Q: The target is a bacterial HEPN domain-containing protein: MNARYEAWMDKAEDDLQFAEIGLREGFHAQVCFLSQQSIEKSLKGALVFLGKAYPKTHSLRELSSLFSELNLRKWKEMLSVIDGYYIPLRYPDAAPGMKASGPPNKQEAKEALSTAQEIFEAVTEYISKKK

The starting nanobody, numbered sequentially along its chain, is: QVQLVESGGGLVQPGGSLRLSCVASGFTLSTYAMNWFRQAPGKEREFVAGVRTFSGRTYYADSVKGRFTVSRDDAKNTVYLQMNSLKPEDTGVYYCKRRDSGRDDDLWGQGTQVTVSS

A model of the two together, with the target as the first chain:
Amino acid sequence: MNARYEAWMDKAEDDLQFAEIGLREGFHAQVCFLSQQSIEKSLKGALVFLGKAYPKTHSLRELSSLFSELNLRKWKEMLSVIDGYYIPLRYPDAAPGMKASGPPNKQEAKEALSTAQEIFEAVTEYISKKK
Amino acid sequence: QVQLVESGGGLVQPGGSLRLSCVASGFTLSTYAMNWFRQAPGKEREFVAGVRTFSGRTYYADSVKGRFTVSRDDAKNTVYLQMNSLKPEDTGVYYCKRRDSGRDDDLWGQGTQVTVSS
């Protein structure tokens, strides 16, 4: 078996734990990035659980579109916001899609982290019900 | 009502053992990472041990590594802290904590007193 959903979910949980520390310490941009990473890994973990290949993407919109039973609509707007927090370092001119207002503030980091935790819980519950 | 309730504390001699329990109500414990903290008189709360959601991976503060074991019983919605080779320095109030989102306050139990003395 070359795919284990538990490893993806454990890594998503790493990102949440580190993001919680980062929020307390005021590293708001890093919290937003880790929140994006946690959601990405949670959704990839869910795909692996369903026996599907996980796509090579960082796009939360693309990943969320692959689910029929796991309803992600309540987070639609936050997913669009959080999708913008992933910025590859090797593309320094990737300014389109970045926030024009600069780095996120504390409230934006809290909202991103809360969304990531809620999605992690929803994926966890979805997996639990299907077992 | 979402709550955590610790039990199993008490007075014990150095070298003794105790097993703490933390029972969760109003939520499924297995969907969260669960941590134990402790607070000695006049000191800040400090991390003791934790257990992860899916892997069941455990992790410990250096001061308790090798002596304490955290475990989880999902059927009983309970997390445990087995404390062996207790030292006077382990004295304090032990709290169970659920990891929570950044927008909500952390969920803590009320604590259980552990006293290690001759």
């Amino acid at each position: 078996m070359n795919a284990r959903y538990e490893a993806w979910m454990d890594k998503a949980e790493d990102d949440l734990q580190f993001a919680e520390i980062g929020l307390r310490e005021g590293f708001h941009a890093q919290v937003c990035f880790l929140s994006q990473q946690s959601i990405e890994k949670s959704l990839k973990g869910a795909l692996v659980f369903l026996g599907k290949a996980y796509p090579k993407t960082h796009s939360l919109r693309e990943l969320s579109s692959l689910f029929s039973e796991l309803n992600l609509r309540k987070w639609k707007e936050m997913l669009s916001v959080i999708d913008g927090y992933y910025i590859p370092l090797r593309y320094p001119d990737a300014a389109p899609g970045m926030k024009a207002s600069g780095p996120p503030n504390k409230q934006e980091a809290k909202e991103a982290l809360s969304t990531a935790q809620e999605i992690f819980e929803a994926v966890t519950e979805y997996i639990s019900k299907k077992k | 009502q979402v709550q955590l309730v610790e039990s199993g504390g008490g007075l014990v001699q150095p070298g003794g053992s105790l097993r703490l329990s933390c029972v969760a109500s109003g939520f499924t414990l297995s969907t969260y990472a669960m941590n134990w903290f402790r607070q000695a008189p006049g000191k800040e709360r400090e991390f003791v041990a934790g257990v992860r959601t899916f892997s069941g991976r455990t992790y410990y503060a250096d001061s308790v590594k090798g002596r304490f074991t955290v475990s989880r019983d999902d059927a009983k919605n309970t997390v445990y802290l087995q404390m062996n080779s207790l030292k006077p320095e382990d004295t304090g109030v032990y709290y169970c904590k659920r990891r929570d989102s950044g927008r909500d306050d952390d969920l803590w139990g009320q604590g259980t007193q552990v006293t290690v003395s001759s």

A: All structures and outcomes here come from computational prediction of the interface, not from measurement.

Q: What does S55R+D100N do to the nanobody?

A: This mutant is expected to be a much stronger binder and becomes the parent sequence. In CDR2, Arg55 gives up serine's hydrogen bond to target Asp10 and lies against Glu6, Ala7 and Asp10. In CDR3, Asn100 makes no lasting contact, but removing a negative charge near target Glu20 plausibly eases repulsion. This pair alone cannot show which edit helps.

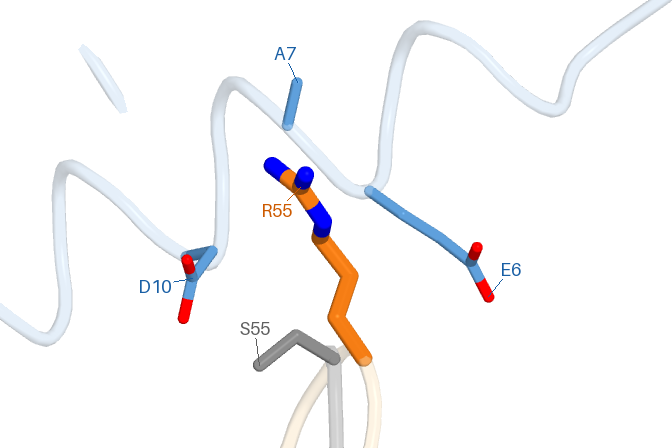
S55R beside target Glu6, Ala7 and Asp10, with the old side chain gray, the new one orange and target residues blue. In every panel, a dashed line is a polar contact in that particular model; the text counts only contacts that most of the models share.

Q: What about Y32P, in CDR1?

A: It is predicted to be very harmful. Tyr32 rests on target Glu121 and hydrogen-bonds to it, whereas proline hardly reaches it. Binder Thr31 also leaves target Thr124, suggesting that proline distorts the loop.

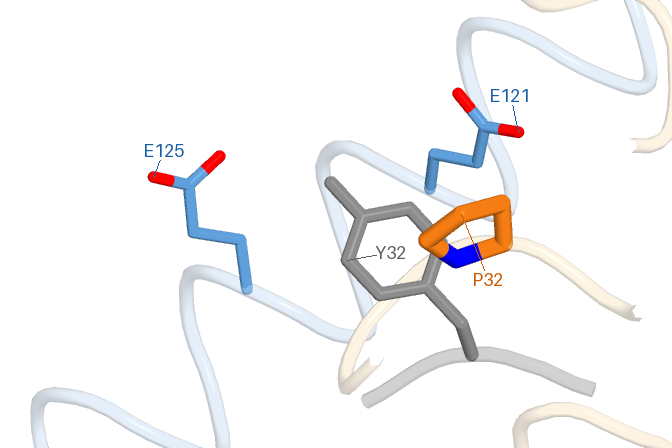
Y32P with target Glu121 and Glu125.

Q: And reversing an earlier edit with R55S?

A: The reversal is predicted to be helpful and is kept. Ser55 hydrogen-bonds to target Asp10 again, while binder Ala33 and Asn35 gain hydrogen bonds to target Glu13 and Gln17. Only D100N now separates the parent sequence from the start, so it accounts for the earlier gain.

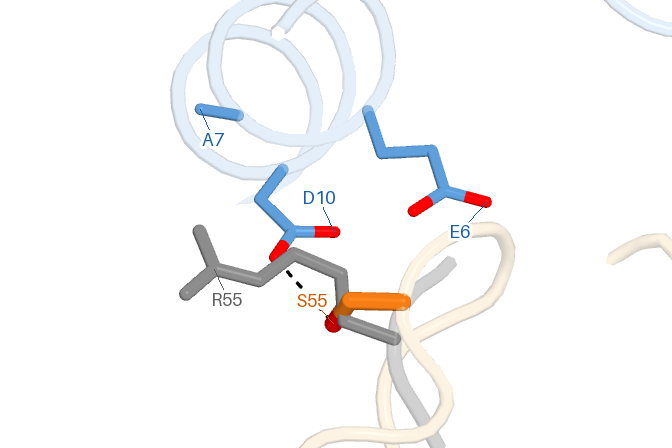
R55S with target Glu6, Ala7 and Asp10.

Q: How does D106Q, in CDR3, fare?

A: A weaker binder is expected. Asp106 forms a salt bridge with target Arg24 that neutral glutamine cannot, and the bridge from binder Lys97 to target Glu20 also goes. This acid, unlike Asp100, has a positive partner.

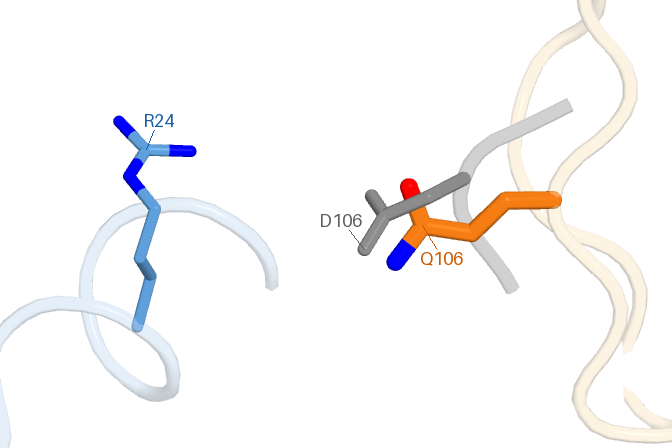
D106Q with target Arg24.

Q: What happens with G102A?

A: This CDR3 edit is predicted to be very harmful. The Gly102 backbone hydrogen-bonds to target Ser114 and Glu121, while alanine only leans on Gln117. The methyl group probably shifts the loop without adding enough surface to compensate.

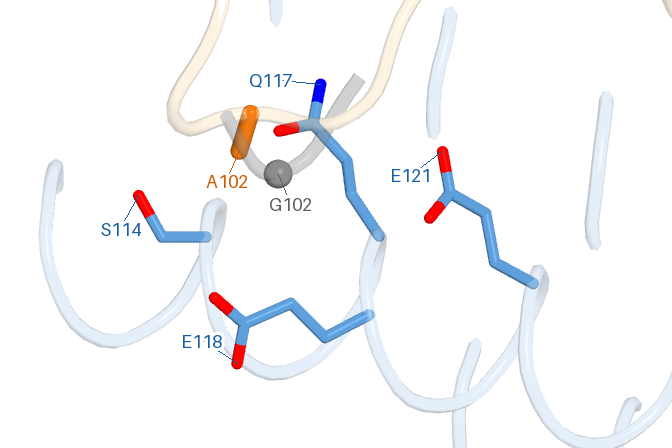
G102A with target Ser114, Gln117, Glu118 and Glu121.

Q: And the combination R52N+G102A?

A: It is expected to be a much weaker binder than the parent sequence. In CDR2, Arg52's salt bridge with target Asp14 gives way to an asparagine hydrogen bond with Asp10. Ala102 touches target Ser114 and bonds to Gln117 through its backbone. Since G102A does badly alone, the effect of R52N is unclear.

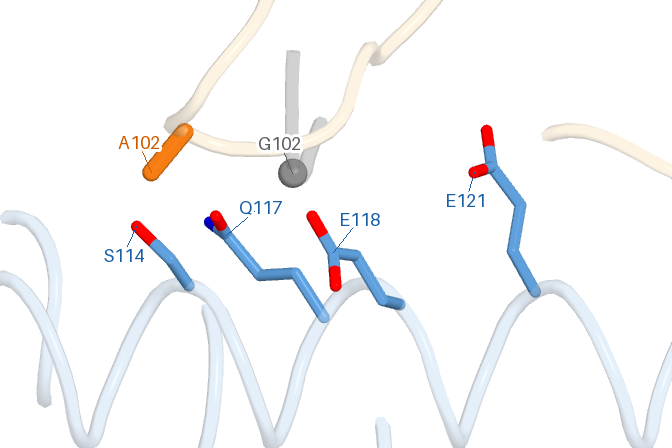
G102A, from the double mutant, with target Ser114, Gln117, Glu118 and Glu121.

Q: What does F54V do in CDR2?

A: The edit is predicted to be harmful. Phe54 covers a largely hydrophobic patch formed by target Tyr5, Glu6, Met9, Phe120, Thr124 and Ile127. Valine loses Phe120 and Ile127, apparently too short to span it.

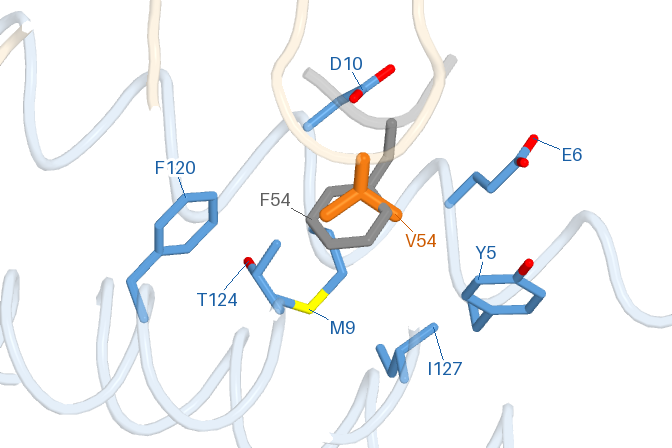
F54V with target Tyr5, Met9, Phe120, Thr124 and Ile127.

Q: What about S101D, in CDR3?

A: Expect a much weaker binder. Ser101 only grazes target Gln117 and Glu121. Aspartate presses against Gln117 but brings its negative charge close to Glu121, and that repulsion is the likely cost.

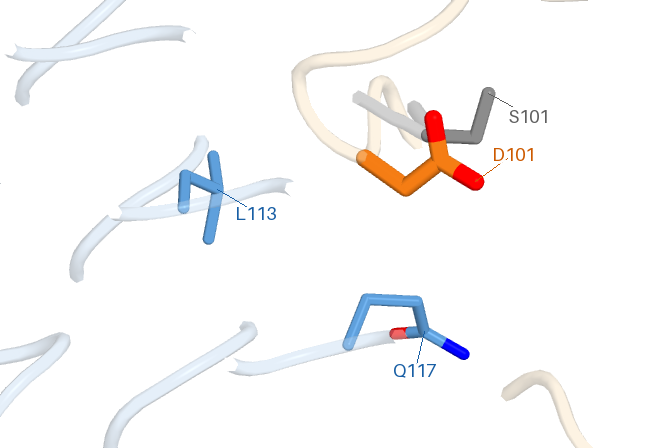
S101D with target Leu113 and Gln117, the old binder overlaid on the new pose.

Q: How does N35T+G102E compare?

A: Together these edits are predicted to be very harmful. In CDR1, Thr35 loses asparagine's hydrogen bond to target Gln17. Glu102 forfeits glycine's backbone bonds and finds no stable partner, perhaps repelled by target Glu118 and Glu121. Either edit could be responsible.

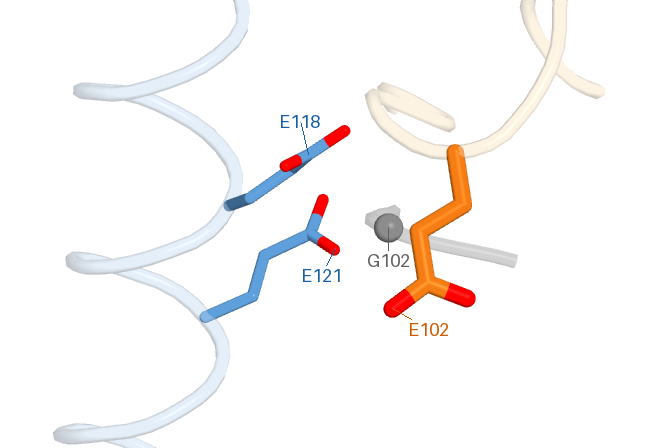
G102E with target Glu118 and Glu121, the old binder overlaid on the new pose.

Q: And F54P?

A: This mutant is expected to be a far weaker binder, and no reliable bound arrangement emerges. Proline removes the ring covering the target's hydrophobic patch and may also bend CDR2, though there are no new contacts to confirm this.

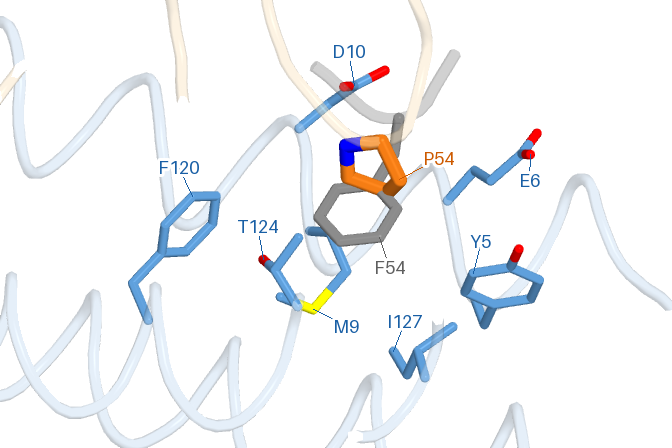
F54P with target Tyr5, Met9, Phe120, Thr124 and Ile127.

Q: What comes of Y32F+R57K?

A: The pair is predicted to be helpful, giving a new parent sequence. Phe32 brushes target Glu13 and Glu121, where tyrosine sat against Glu121. In CDR2, Lys57 loses arginine's marginal contact with target Asp10. Neither change explains the gain directly, but binder Tyr59 and Ser101 acquire hydrogen bonds to target Gln17 and Glu121, respectively.

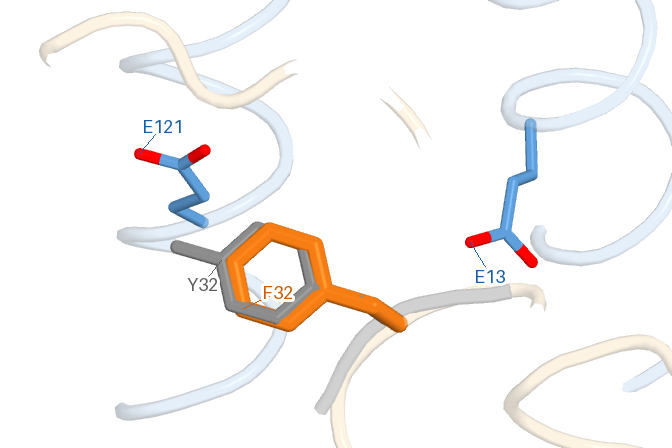
Y32F with target Glu13 and Glu121.

Q: What about F32W+S55Y?

A: The mutant is expected to be a weaker binder. Trp32 meets target Gln117 and hydrogen-bonds to Glu121, while Tyr55 trades serine's bonds to target Asp10 for packing and a bond to the Ala7 backbone. The nanobody shifts, and its Asn35 loses target Gln17. The added bulk may unseat it, though neither edit is isolated.

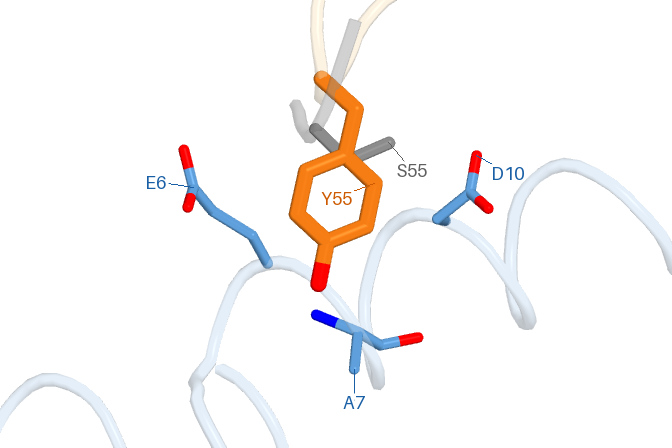
S55Y with target Glu6, Ala7 and Asp10.

Q: And S55N+D105Y?

A: These are predicted to be very harmful in combination. Asn55 scarcely reaches target Asp10, losing serine's hydrogen bonds. In CDR3, Tyr105 drops aspartate's faint contact with target Lys110. Binder Lys97 and Arg99 lose salt bridges too, so the damage cannot be pinned on one site.

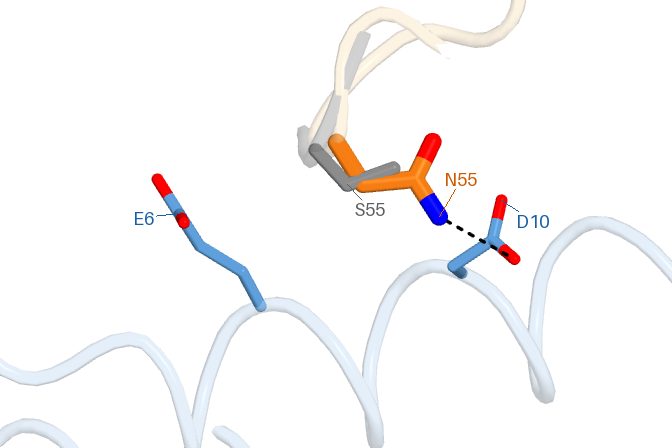
S55N with target Glu6 and Asp10.

Q: How does G102Y fare?

A: It is expected to be a stronger binder and becomes the parent sequence. Tyr102 keeps the backbone hydrogen bond to target Glu121 and, although the one to Ser114 goes, lies across Ser114, Gln117, Glu118 and Glu121. A broad, uncharged ring seems to cover enough of this helix to repay replacing glycine, as alanine does not.

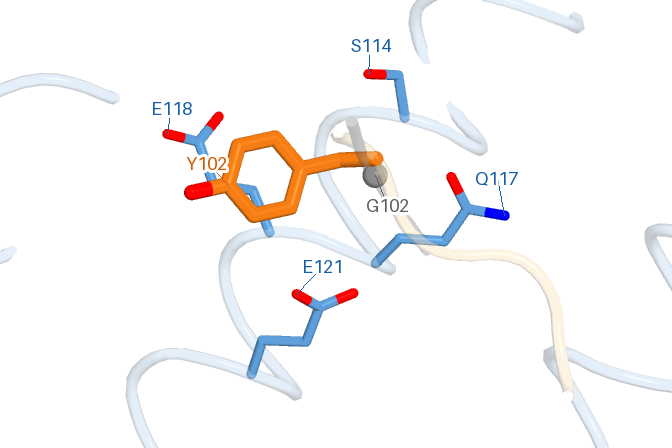
G102Y with target Ser114, Gln117, Glu118 and Glu121.

Q: What does R99I do in CDR3?

A: The prediction is that it is very harmful. Arg99 stretches along target Leu16, Gln17 and Phe120 and forms a salt bridge with Glu13. Isoleucine just skims Gln17, the nanobody moves, and its Ala33 loses target Glu13. Both length and positive charge appear to matter.

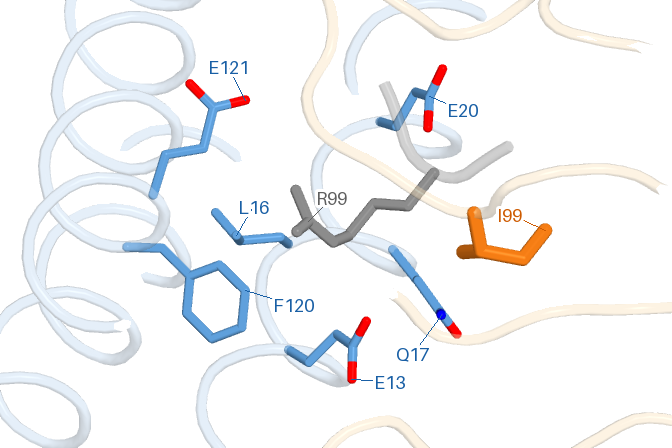
R99I with target Glu13, Leu16, Gln17 and Phe120.

Q: What about Y59L+Y102Q?

A: A weaker binder is expected from this pair. In CDR2, Leu59 cannot make tyrosine's hydrogen bond to target Gln17. Gln102 still touches target Ser114 and Glu118, but covers less of the helix, and its backbone bond moves from Glu121 to Gln117. Both losses may contribute.

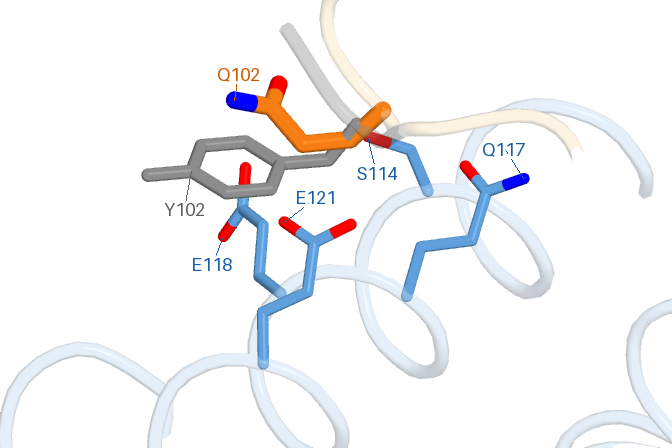
Y102Q with target Ser114, Gln117, Glu118 and Glu121.

Q: And F54M+S101T?

A: The mutant is expected to be a much weaker binder. Met54 retains target Met9, Thr124 and Ile127 but misses Tyr5, Glu6 and Phe120. Thr101 rests on target Gln117 without serine's hydrogen bond to Glu121. The thinner coverage echoes F54V, but the edits cannot be separated.

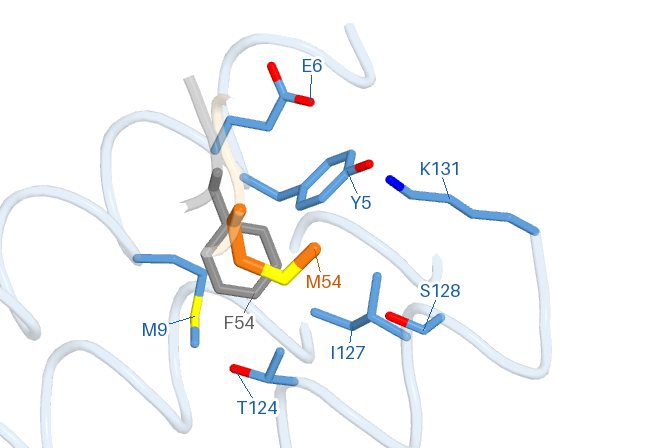
F54M with target Tyr5, Glu6, Met9, Thr124 and Ile127.

Q: What happens with R52P?

A: It is predicted to be very harmful, with no dependable placement on the target. Arg52 lies against target Asp10 and pairs with Asp14. Proline has neither the reach nor the charge, and may also deform CDR2.

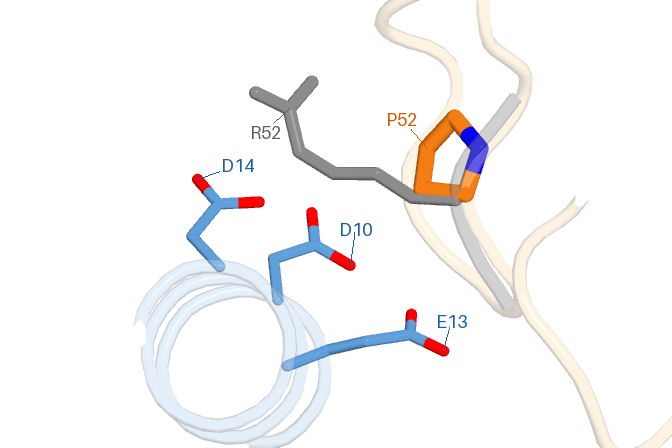
R52P with target Asp10, Glu13 and Asp14, the mutant overlaid on the parent's pose.

Q: Which design comes out best overall?

A: The one carrying Y32F+R57K+D100N+G102Y, which is expected to be a much stronger binder than the start and has a confidently modelled interface. Its sequence is: QVQLVESGGGLVQPGGSLRLSCVASGFTLSTFAMNWFRQAPGKEREFVAGVRTFSGKTYYADSVKGRFTVSRDDAKNTVYLQMNSLKPEDTGVYYCKRRNSYRDDDLWGQGTQVTVSS

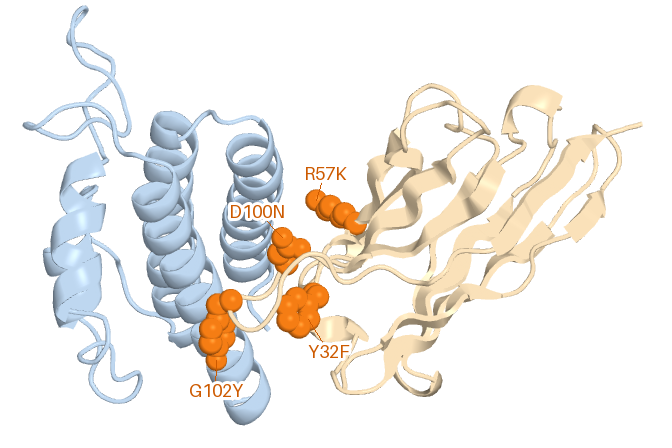
The final complex, with the target pale blue, the binder pale orange and side chains that differ from the start as orange spheres.

Q: What does this target want from a binder?

A: The predictions favor a binder suited to acidic helices with a hydrophobic patch. Long positive side chains at binder positions 52, 97 and 99 pair with target Asp14, Glu20 and Glu13, respectively. Aromatic rings supply coverage: Phe54 on the patch around target Met9, Phe120 and Ile127, Tyr102 along the helix from Ser114 to Glu121, and Phe32 against Glu121.

Small polar residues fit the close approaches, with binder Ser55 bonding to target Asp10, Ser101 to Glu121 and Thr53 to Glu13. Binder Asn35 and Tyr59 hold target Gln17, and neutral Asn100 sits against Glu20.

The predictions disfavor acids at binder positions 100 and 101, and possibly 102, although Asp106, which can pair with target Arg24, is worth keeping. They also argue against proline at 32, 52 or 54, smaller side chains at 54 or 99, alanine at 102 and bulk at 55.